A nanobody against Bacteroidota dihydroxy-acid dehydratase

An aspartate on a strand, next to a leucine, marked the site where this nanobody was modelled on its target, a Bacteroidota dihydroxy-acid dehydratase sequence. All structures and binding outcomes described here were computed, and none was measured.

Target sequence: MADIKKGTVIRGLKNANLKPFSSEEVDQHGRLLDASVNSIEGSNNIAAIMVGMAPAMHAYGTRTSTAEKIIQKGGRVLKAPIPGNPNHCLISGLELKDANNLFS

Starting nanobody: QVQLQESGGGLVQAGGSLRVSCAASGRSIRYYAMAWFRQAPGKEREFLAAMSISGYTEYGDSVRGRFTISRDYAKNSVDLQLDGLRPEDTAVYYCAARERGPGLRNEGKYDYWGQGTQVTVSS

Computed backbone of the complex, before any changes:
Amino acid sequence: MADIKKGTVIRGLKNANLKPFSSEEVDQHGRLLDASVNSIEGSNNIAAIMVGMAPAMHAYGTRTSTAEKIIQKGGRVLKAPIPGNPNHCLISGLELKDANNLFS
Amino acid sequence: QVQLQESGGGLVQAGGSLRVSCAASGRSIRYYAMAWFRQAPGKEREFLAAMSISGYTEYGDSVRGRFTISRDYAKNSVDLQLDGLRPEDTAVYYCAARERGPGLRNEGKYDYWGQGTQVTVSS
Repeated sequence: MADIKKGTVIRGLKNANLKPFSSEEVDQHGRLLDASVNSIEGSNNIAAIMVGMAPAMHAYGTRTSTAEKIIQKGGRVLKAPIPGNPNHCLISGLELKDANNLFS
Repeated sequence: QVQLQESGGGLVQAGGSLRVSCAASGRSIRYYAMAWFRQAPGKEREFLAAMSISGYTEYGDSVRGRFTISRDYAKNSVDLQLDGLRPEDTAVYYCAARERGPGLRNEGKYDYWGQGTQVTVSS
């Protein structure tokens, strides 16, 4: 599986508290483990990136960051397409606070 | 609906090595986090190793440094290399699969299980 190295990374907001990520998505070290995001390598086209993102996953809007910023903070974004969402990716390695700060 | 079948168990002398393999069918392992557990008679099931979808690995404390999990997308399989085996490693070894998420050590999060393969380590 290949990493996303550049471009916009989009996380859907599933609930009204408007936090992109929760403590339920971190491992025993407090870092995200395989949380779902959407991205296309090298792209900043939000509409294209969001193709296939389930409506329930962004019912309260979206938040964005970039692969560059995520990598700078020690995270990674891995391409992980699923049926119906070719732009699905997994974000891992960020501490929860950093993840929520980077996605605004 | 993934189906899992373990193989590669057997008898080995203490200090030896063995490789157990988990063949998956019905669906690609790319959609699952994969783990190995073991259970000896009269004991609770013990977490050994897991690999998340993104390739993050986690090991049980008793096997860290001795066991290595790996996966092969072409074969649709997940292996556990068992090195430095001891008699207390004697158990049935189980492969399991689950959807993405944290808590890789938590056996209750795994929905798909193989039938197990017996590993016996003689002194």

Numbering runs sequentially along each chain, without an antibody scheme. The aspartate was target D34 and its neighbor was L33. In the starting model, the nanobody's CDR2 hydrogen-bonded to D34 and lay against L33, CDR1 met the target loop at I82 and P83, and CDR3 reached target residues from E25 to S36. A script mutated the nanobody, building each variant from the best design so far, the incumbent, and comparing the two.

The first variant was R30N/E58I/G101W. R30 in CDR1 had grazed target M1, E58 in CDR2 had grazed target Q28, and G101 in CDR3 had only brushed target L33. The variant ranked far lower, and the starting design stayed. No reliable binding pose emerged. Tryptophan may have been too large for the space at 101, though three simultaneous mutations left the cause open.

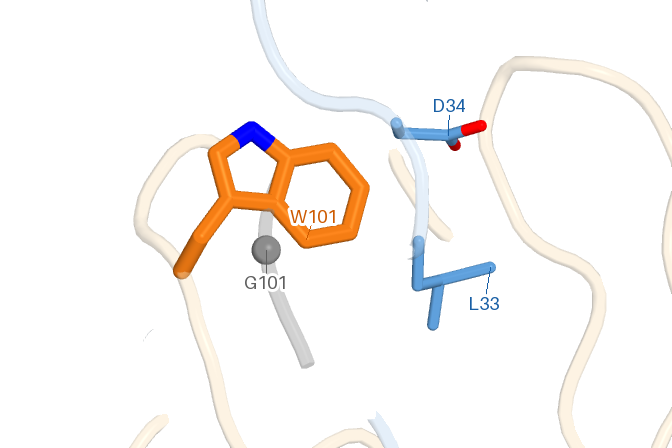
G101W overlaid on the incumbent's pose near L33 and D34, with the old side chain in gray, the new one in orange and target residues in blue. The close-ups each come from a single predicted structure, whose polar contacts are dashed; only those that persist from model to model count as bonds in the text.

Y56R/G101S/N106K followed. Y56 in CDR2 had rested on target L33, G101 had made its faint contact with the same leucine, and N106 in CDR3 had no consistent partner. This combination was predicted to bind better and became the incumbent. R56 lay against target D27 and formed a salt bridge with it, S101 fitted against target L33 and D34 and hydrogen-bonded to D34, and K106 stayed clear of the target. Nanobody R100 lost its hydrogen bonds to the target's D34 backbone and S36. A positive charge and a small hydroxyl both plausibly suited this acidic surface, but their contributions could not be separated.

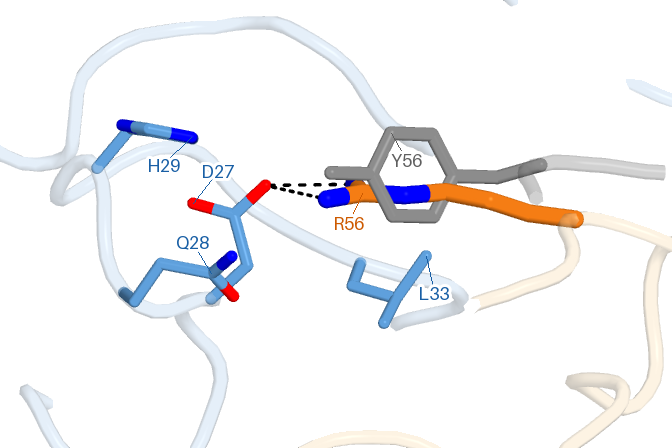
Y56R with target D27, Q28, H29 and L33.

S52I/I53L/S54R rewrote three consecutive CDR2 residues. Both serines had hydrogen-bonded to target D34, with S52 also touching L33, while I53 had leaned on target L90. The backbones at 53 and 54 had bonded to D34 too. The change was computed to be strongly unfavorable and was dropped. The model could not place the variant with confidence, probably because larger side chains had replaced the hydroxyls that cradled the aspartate.

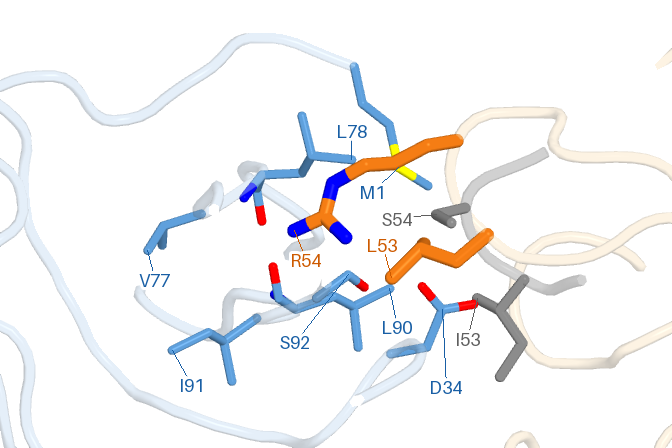
S54R and I53L overlaid on the incumbent's pose, near target M1, D34, L78 and L90.

In S54R/R56K, the mutations replaced a serine bonded to target D34 and the arginine paired with target D27. The incumbent held, as this variant ranked far lower and had no dependable pose. Arginine often pairs well with aspartate, but at 54 its long side chain may have been unable to reproduce serine's close-range bond. The lysine's share was unknown.

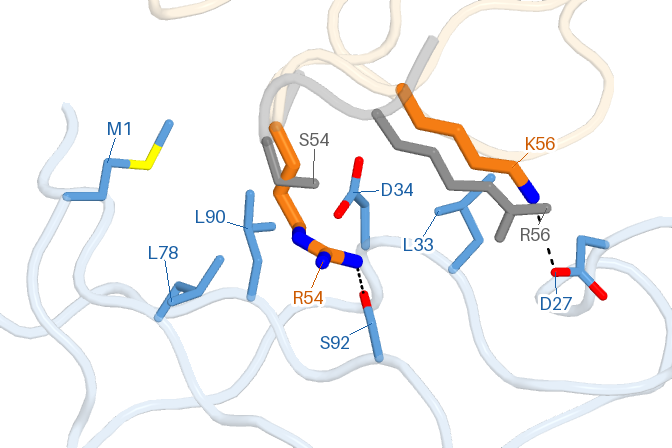
S54R and R56K with target D27, L33, D34 and L90.

S52H/R100K altered the serine that touched target L33 and D34, along with a CDR3 arginine that by then hydrogen-bonded to the backbone of target E24. Binding was predicted to be much worse, so neither mutation was kept. The pose became uncertain. Histidine can donate a hydrogen bond, but its ring may not have fitted where the serine sat.

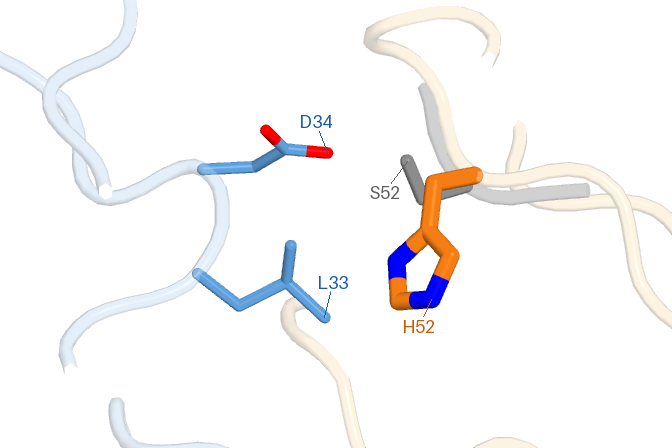
S52H overlaid on the incumbent's pose beside target L33 and D34.

Y31D/S101E introduced two acids. Y31 in CDR1 had lain against target I82 and P83, and S101 had been hydrogen-bonded to target D34. The pair was computed to be highly unfavorable and was discarded. No trustworthy complex was found. Aspartate was likely a poor partner for the nonpolar loop, and glutamate at 101 would have brought negative charge close to D34.

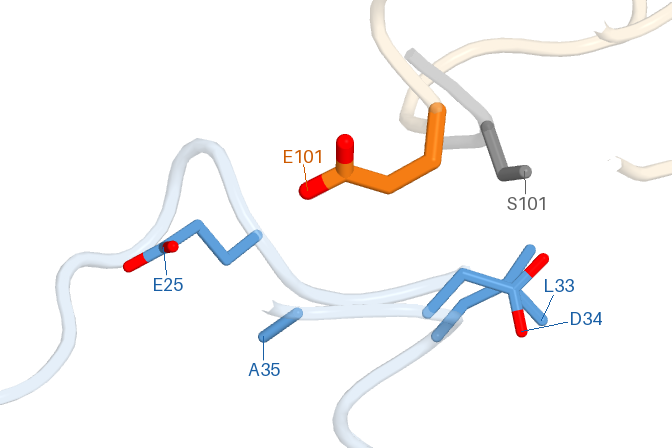
S101E overlaid on the incumbent's pose near target E25, L33, D34 and A35.

S54R/R100Y exchanged the serine at target D34 and the arginine at the target E24 backbone. It ranked far below the incumbent, again without a settled pose. Every variant containing S54R had now ended this way, which cast suspicion on that mutation, although it was never tested alone.

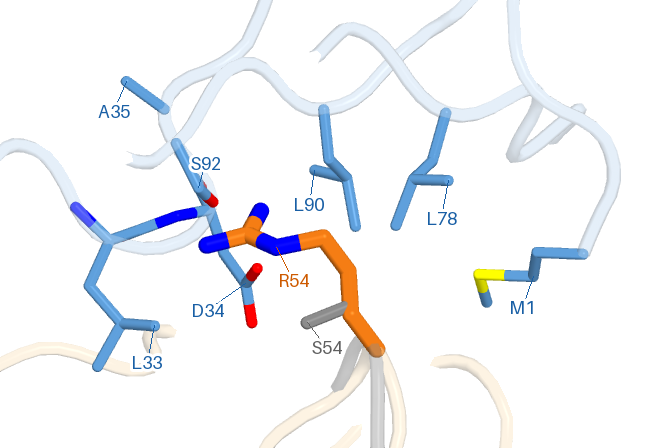
S54R overlaid on the incumbent's pose among target M1, L33, D34, L78 and L90.

With S52R/S54G, both CDR2 serines that bonded to target D34 were replaced, one by a long side chain and one by none. The variant was predicted to bind far worse and was set aside. Its placement was unresolved. The result suggested that a nearby positive charge could not stand in for the two hydroxyls.

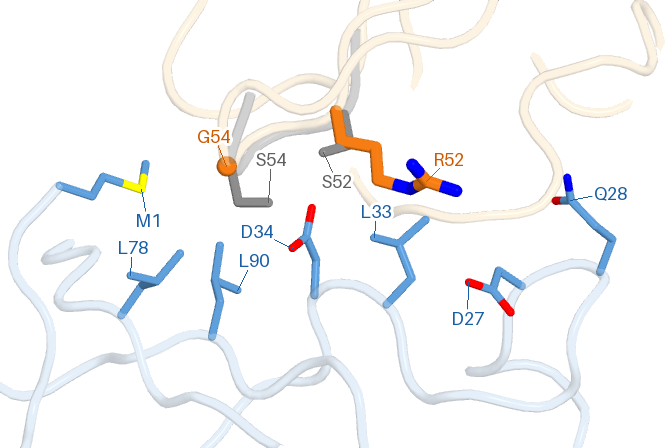
S52R and S54G overlaid on the incumbent's pose near target D27, Q28, L33 and D34.

R56Y/S101Y put tyrosines in place of the arginine bridged to target D27 and the serine against target L33 and D34. This was computed to be very unfavorable, and the incumbent remained. The model gave no convincing pose. Since the starting design had docked with Y56, the ring at 101 was the likelier problem.

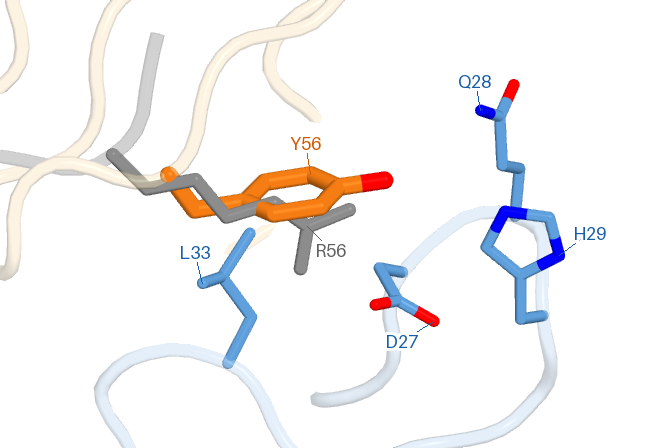
R56Y beside target D27, Q28, H29 and L33.

E58V/S101Y combined a change at E58, which scarcely reached target Q28, with replacement of the serine bonded to target D34. It ranked much lower and was not retained. Once more no pose could be trusted, consistent with position 101 having too little room for an aromatic ring.

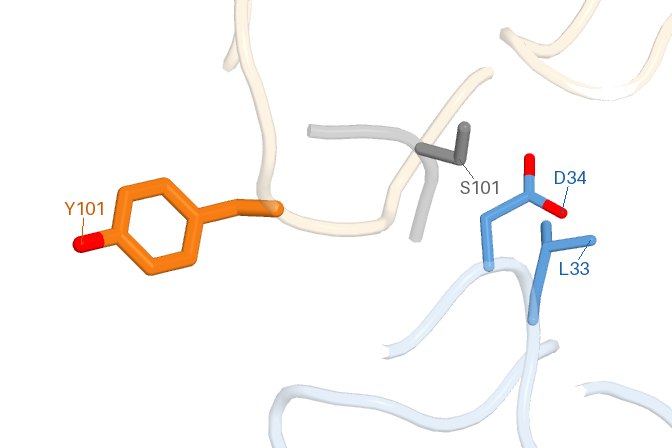
S101Y overlaid on the incumbent's pose next to target L33 and D34.

R56K/R100K swapped two arginines for lysines. R56 had formed the salt bridge to target D27, and R100 the hydrogen bond to the target E24 backbone. The variant ranked higher and took over as incumbent. K56 now rested on target L33, while K100 had no lasting contact. The contacts did not explain the gain, since both polar interactions disappeared. They were evidently dispensable, and lysine's tolerance here pointed further toward S54R as the trouble in S54R/R56K.

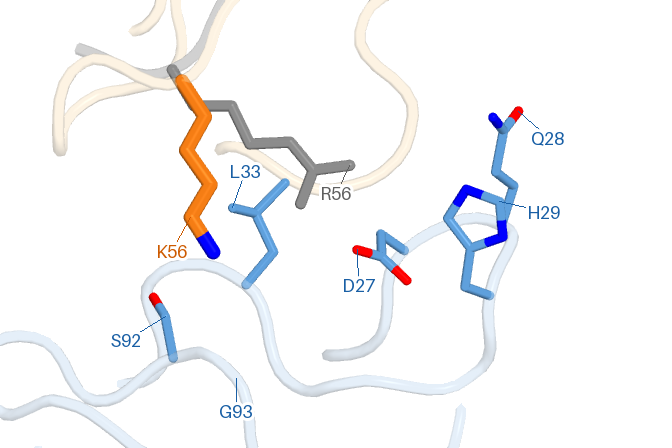
R56K with target D27, Q28, L33 and S92.

R98G/P102G placed two glycines in CDR3. R98 had made no regular target contact, and P102 had sat against target E25. The change was computed to be favorable, and both mutations were carried forward. G98 remained out of contact, but G102 formed a backbone-to-backbone hydrogen bond with target L33. Nanobody S101 left target L33 and D34, hydrogen-bonding to E25 and nestling against E25 and A35. Glycine has the backbone NH that proline lacks and allows more conformations, which may have let the loop settle along the strand. R98G could also have contributed.

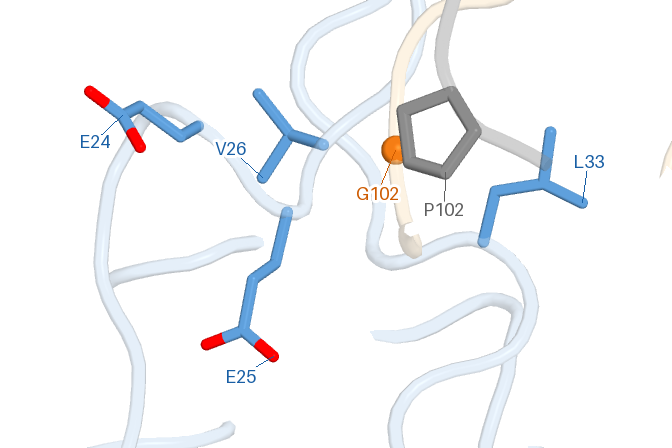
P102G with target E24, E25, V26 and L33.

Y31S/S52G/G102S touched all three CDRs. Y31 had covered target I82 and P83, S52 had met target L33 and D34, and G102 had bonded to the target L33 backbone. Predicted binding was far worse, and the incumbent stood. With no credible pose to inspect, the loss of a ring, the loss of a hydroxyl and a less flexible CDR3 all remained possible causes.

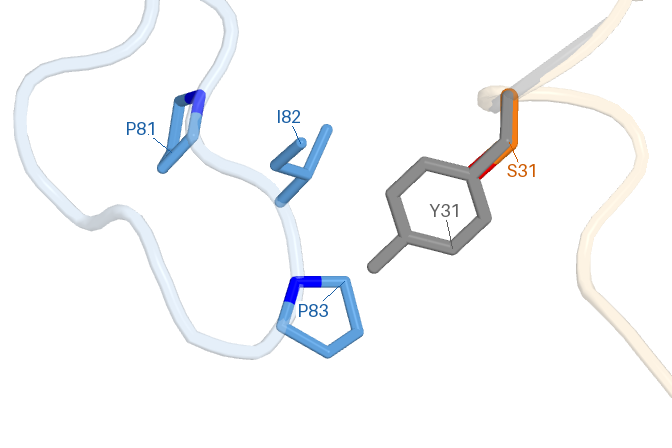
Y31S overlaid on the incumbent's pose by target P81, I82 and P83.

I53V/G102S/R105N shortened the isoleucine on target L90, gave a side chain to the glycine at target L33, and replaced a CDR3 arginine that hydrogen-bonded to target Q28. The variant ranked far lower and was rejected. It could not be docked reliably. G102S was shared with the preceding variant, but shorter side chains at 53 and 105 might also have fallen short of their partners.

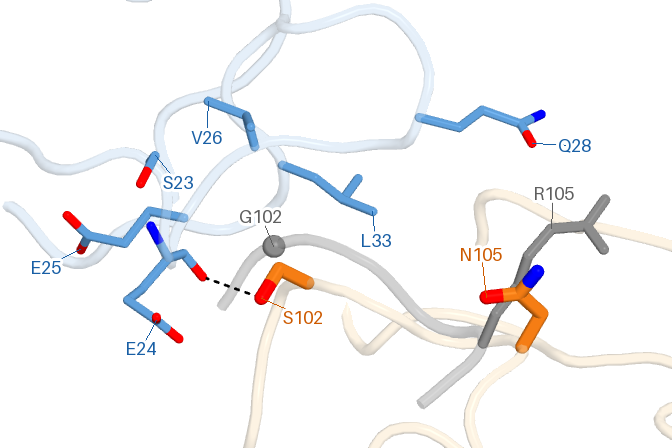
G102S and R105N near target E24, E25, V26, Q28 and L33.

Y31V/L104I changed the tyrosine on target I82 and P83 and the CDR3 leucine on target L33. It was predicted to bind worse, leaving the incumbent in place. V31 still met I82 but no longer P83, and I104 only skimmed L33. Both replacements were hydrophobic, so the loss probably reflected reach and shape: valine is much smaller than tyrosine, and isoleucine branches closer to the backbone than leucine.

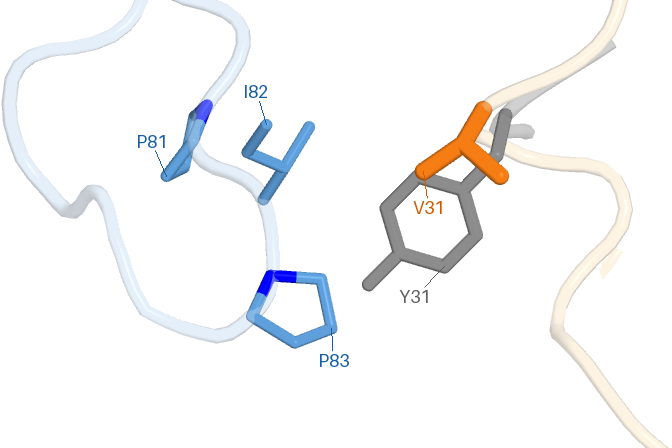
Y31V against target P81, I82 and P83.

S54T/G102P added a methyl group to a serine bonded to target D34 and restored proline where glycine bonded to the target L33 backbone. The pair was computed to be strongly unfavorable and went no further. No firm pose was obtained. Proline could not donate a backbone hydrogen bond, yet earlier incumbents had docked with it, so even threonine may have been too bulky at 54.

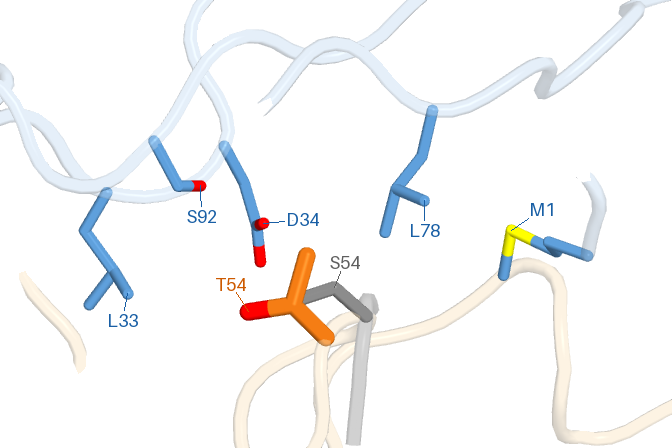
S54T near target M1, L33, D34 and L78.

I53G/G102D/L104W replaced the isoleucine against target L90 and the glycine and leucine that met target L33. The incumbent stayed after this variant ranked far lower, with its position on the target undetermined. Stripping a hydrophobic contact, adding an acid near target E25 and crowding L33 could each have been responsible.

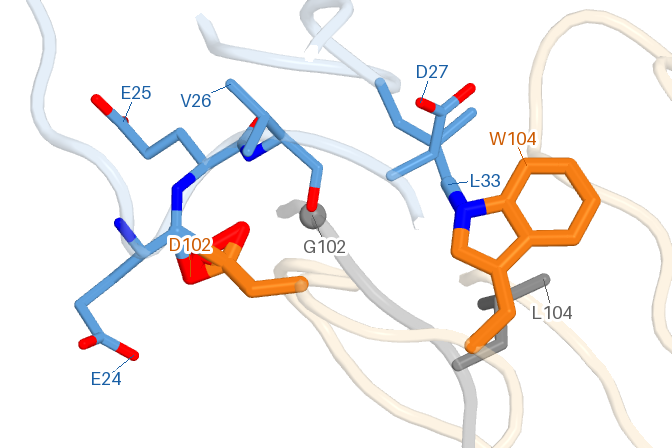
G102D and L104W with target E24, E25, V26, D27 and L33.

Y31R/S101D put charges in place of the tyrosine on target I82 and P83 and the serine bonded to target E25. It was predicted to bind much worse and was not adopted. No confident model of the complex resulted. As with glutamate earlier, an acid at 101 was probably repelled by target E25 and D34, and arginine may have matched the nonpolar loop poorly.

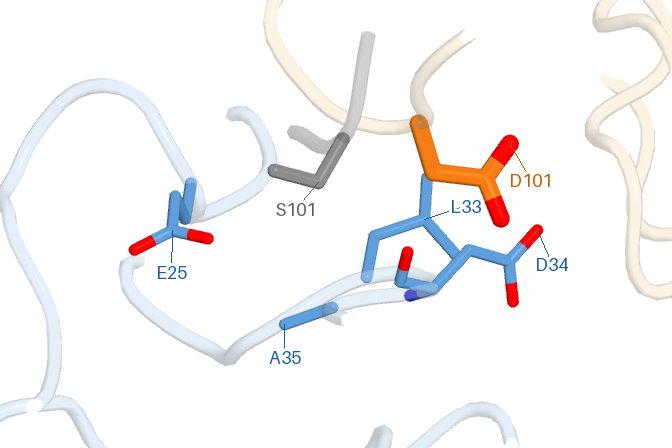
S101D overlaid on the incumbent's pose near target E25, L33, D34 and A35.

R27I/E58N changed two peripheral residues: R27 in CDR1 had just brushed target P83, and E58 had just brushed target Q28. The variant ranked far below the incumbent and was dropped. I27 made no persistent contact, while N58 gained a hydrogen bond to Q28. These contacts did not account for so large a fall.

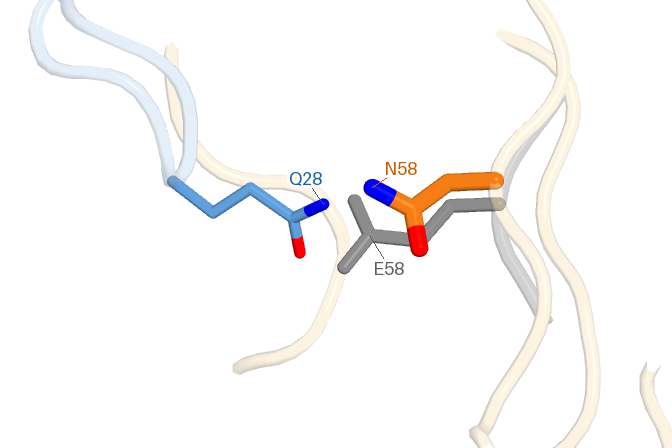
E58N beside target Q28.

The best design overall was the incumbent established by R98G/P102G, which differed from the start by Y56K/R98G/R100K/G101S/P102G/N106K. It ranked far higher than the starting nanobody, and its interface was predicted with confidence.

Final nanobody: QVQLQESGGGLVQAGGSLRVSCAASGRSIRYYAMAWFRQAPGKEREFLAAMSISGKTEYGDSVRGRFTISRDYAKNSVDLQLDGLRPEDTAVYYCAAGEKSGGLRKEGKYDYWGQGTQVTVSS

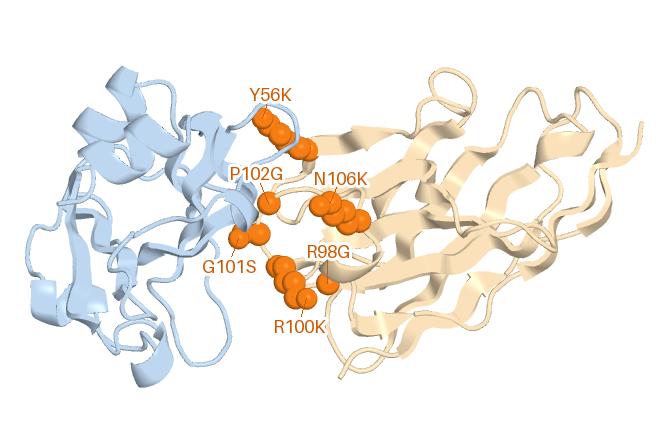
The whole final complex, with the target in pale blue, the nanobody in pale orange and side chains that differ from the start as orange spheres.

The predictions favored a binder that surrounded target D34 with small hydrogen-bond donors: serines at nanobody positions 52 and 54, supported by the backbone at 53 and 54. Nonpolar contacts came from I53 on target L90, L104 and K56 on target L33, and the broad ring of Y31 on target I82 and P83. In CDR3, the favored arrangement had serine at 101 bonding to target E25, glycines at 102 and 103 bonding to the target backbone at L33 and V26, and R105 reaching target Q28.

The predictions disfavored variants that replaced either of those CDR2 serines, put an acid or aromatic ring at 101, or gave up Y31 or G102. Because mutations always came in groups, these preferences remained inferences. Added polar contacts were a poor guide on their own, since the best design did without the salt bridge to target D27, and a variant with a new hydrogen bond to target Q28 ranked far lower.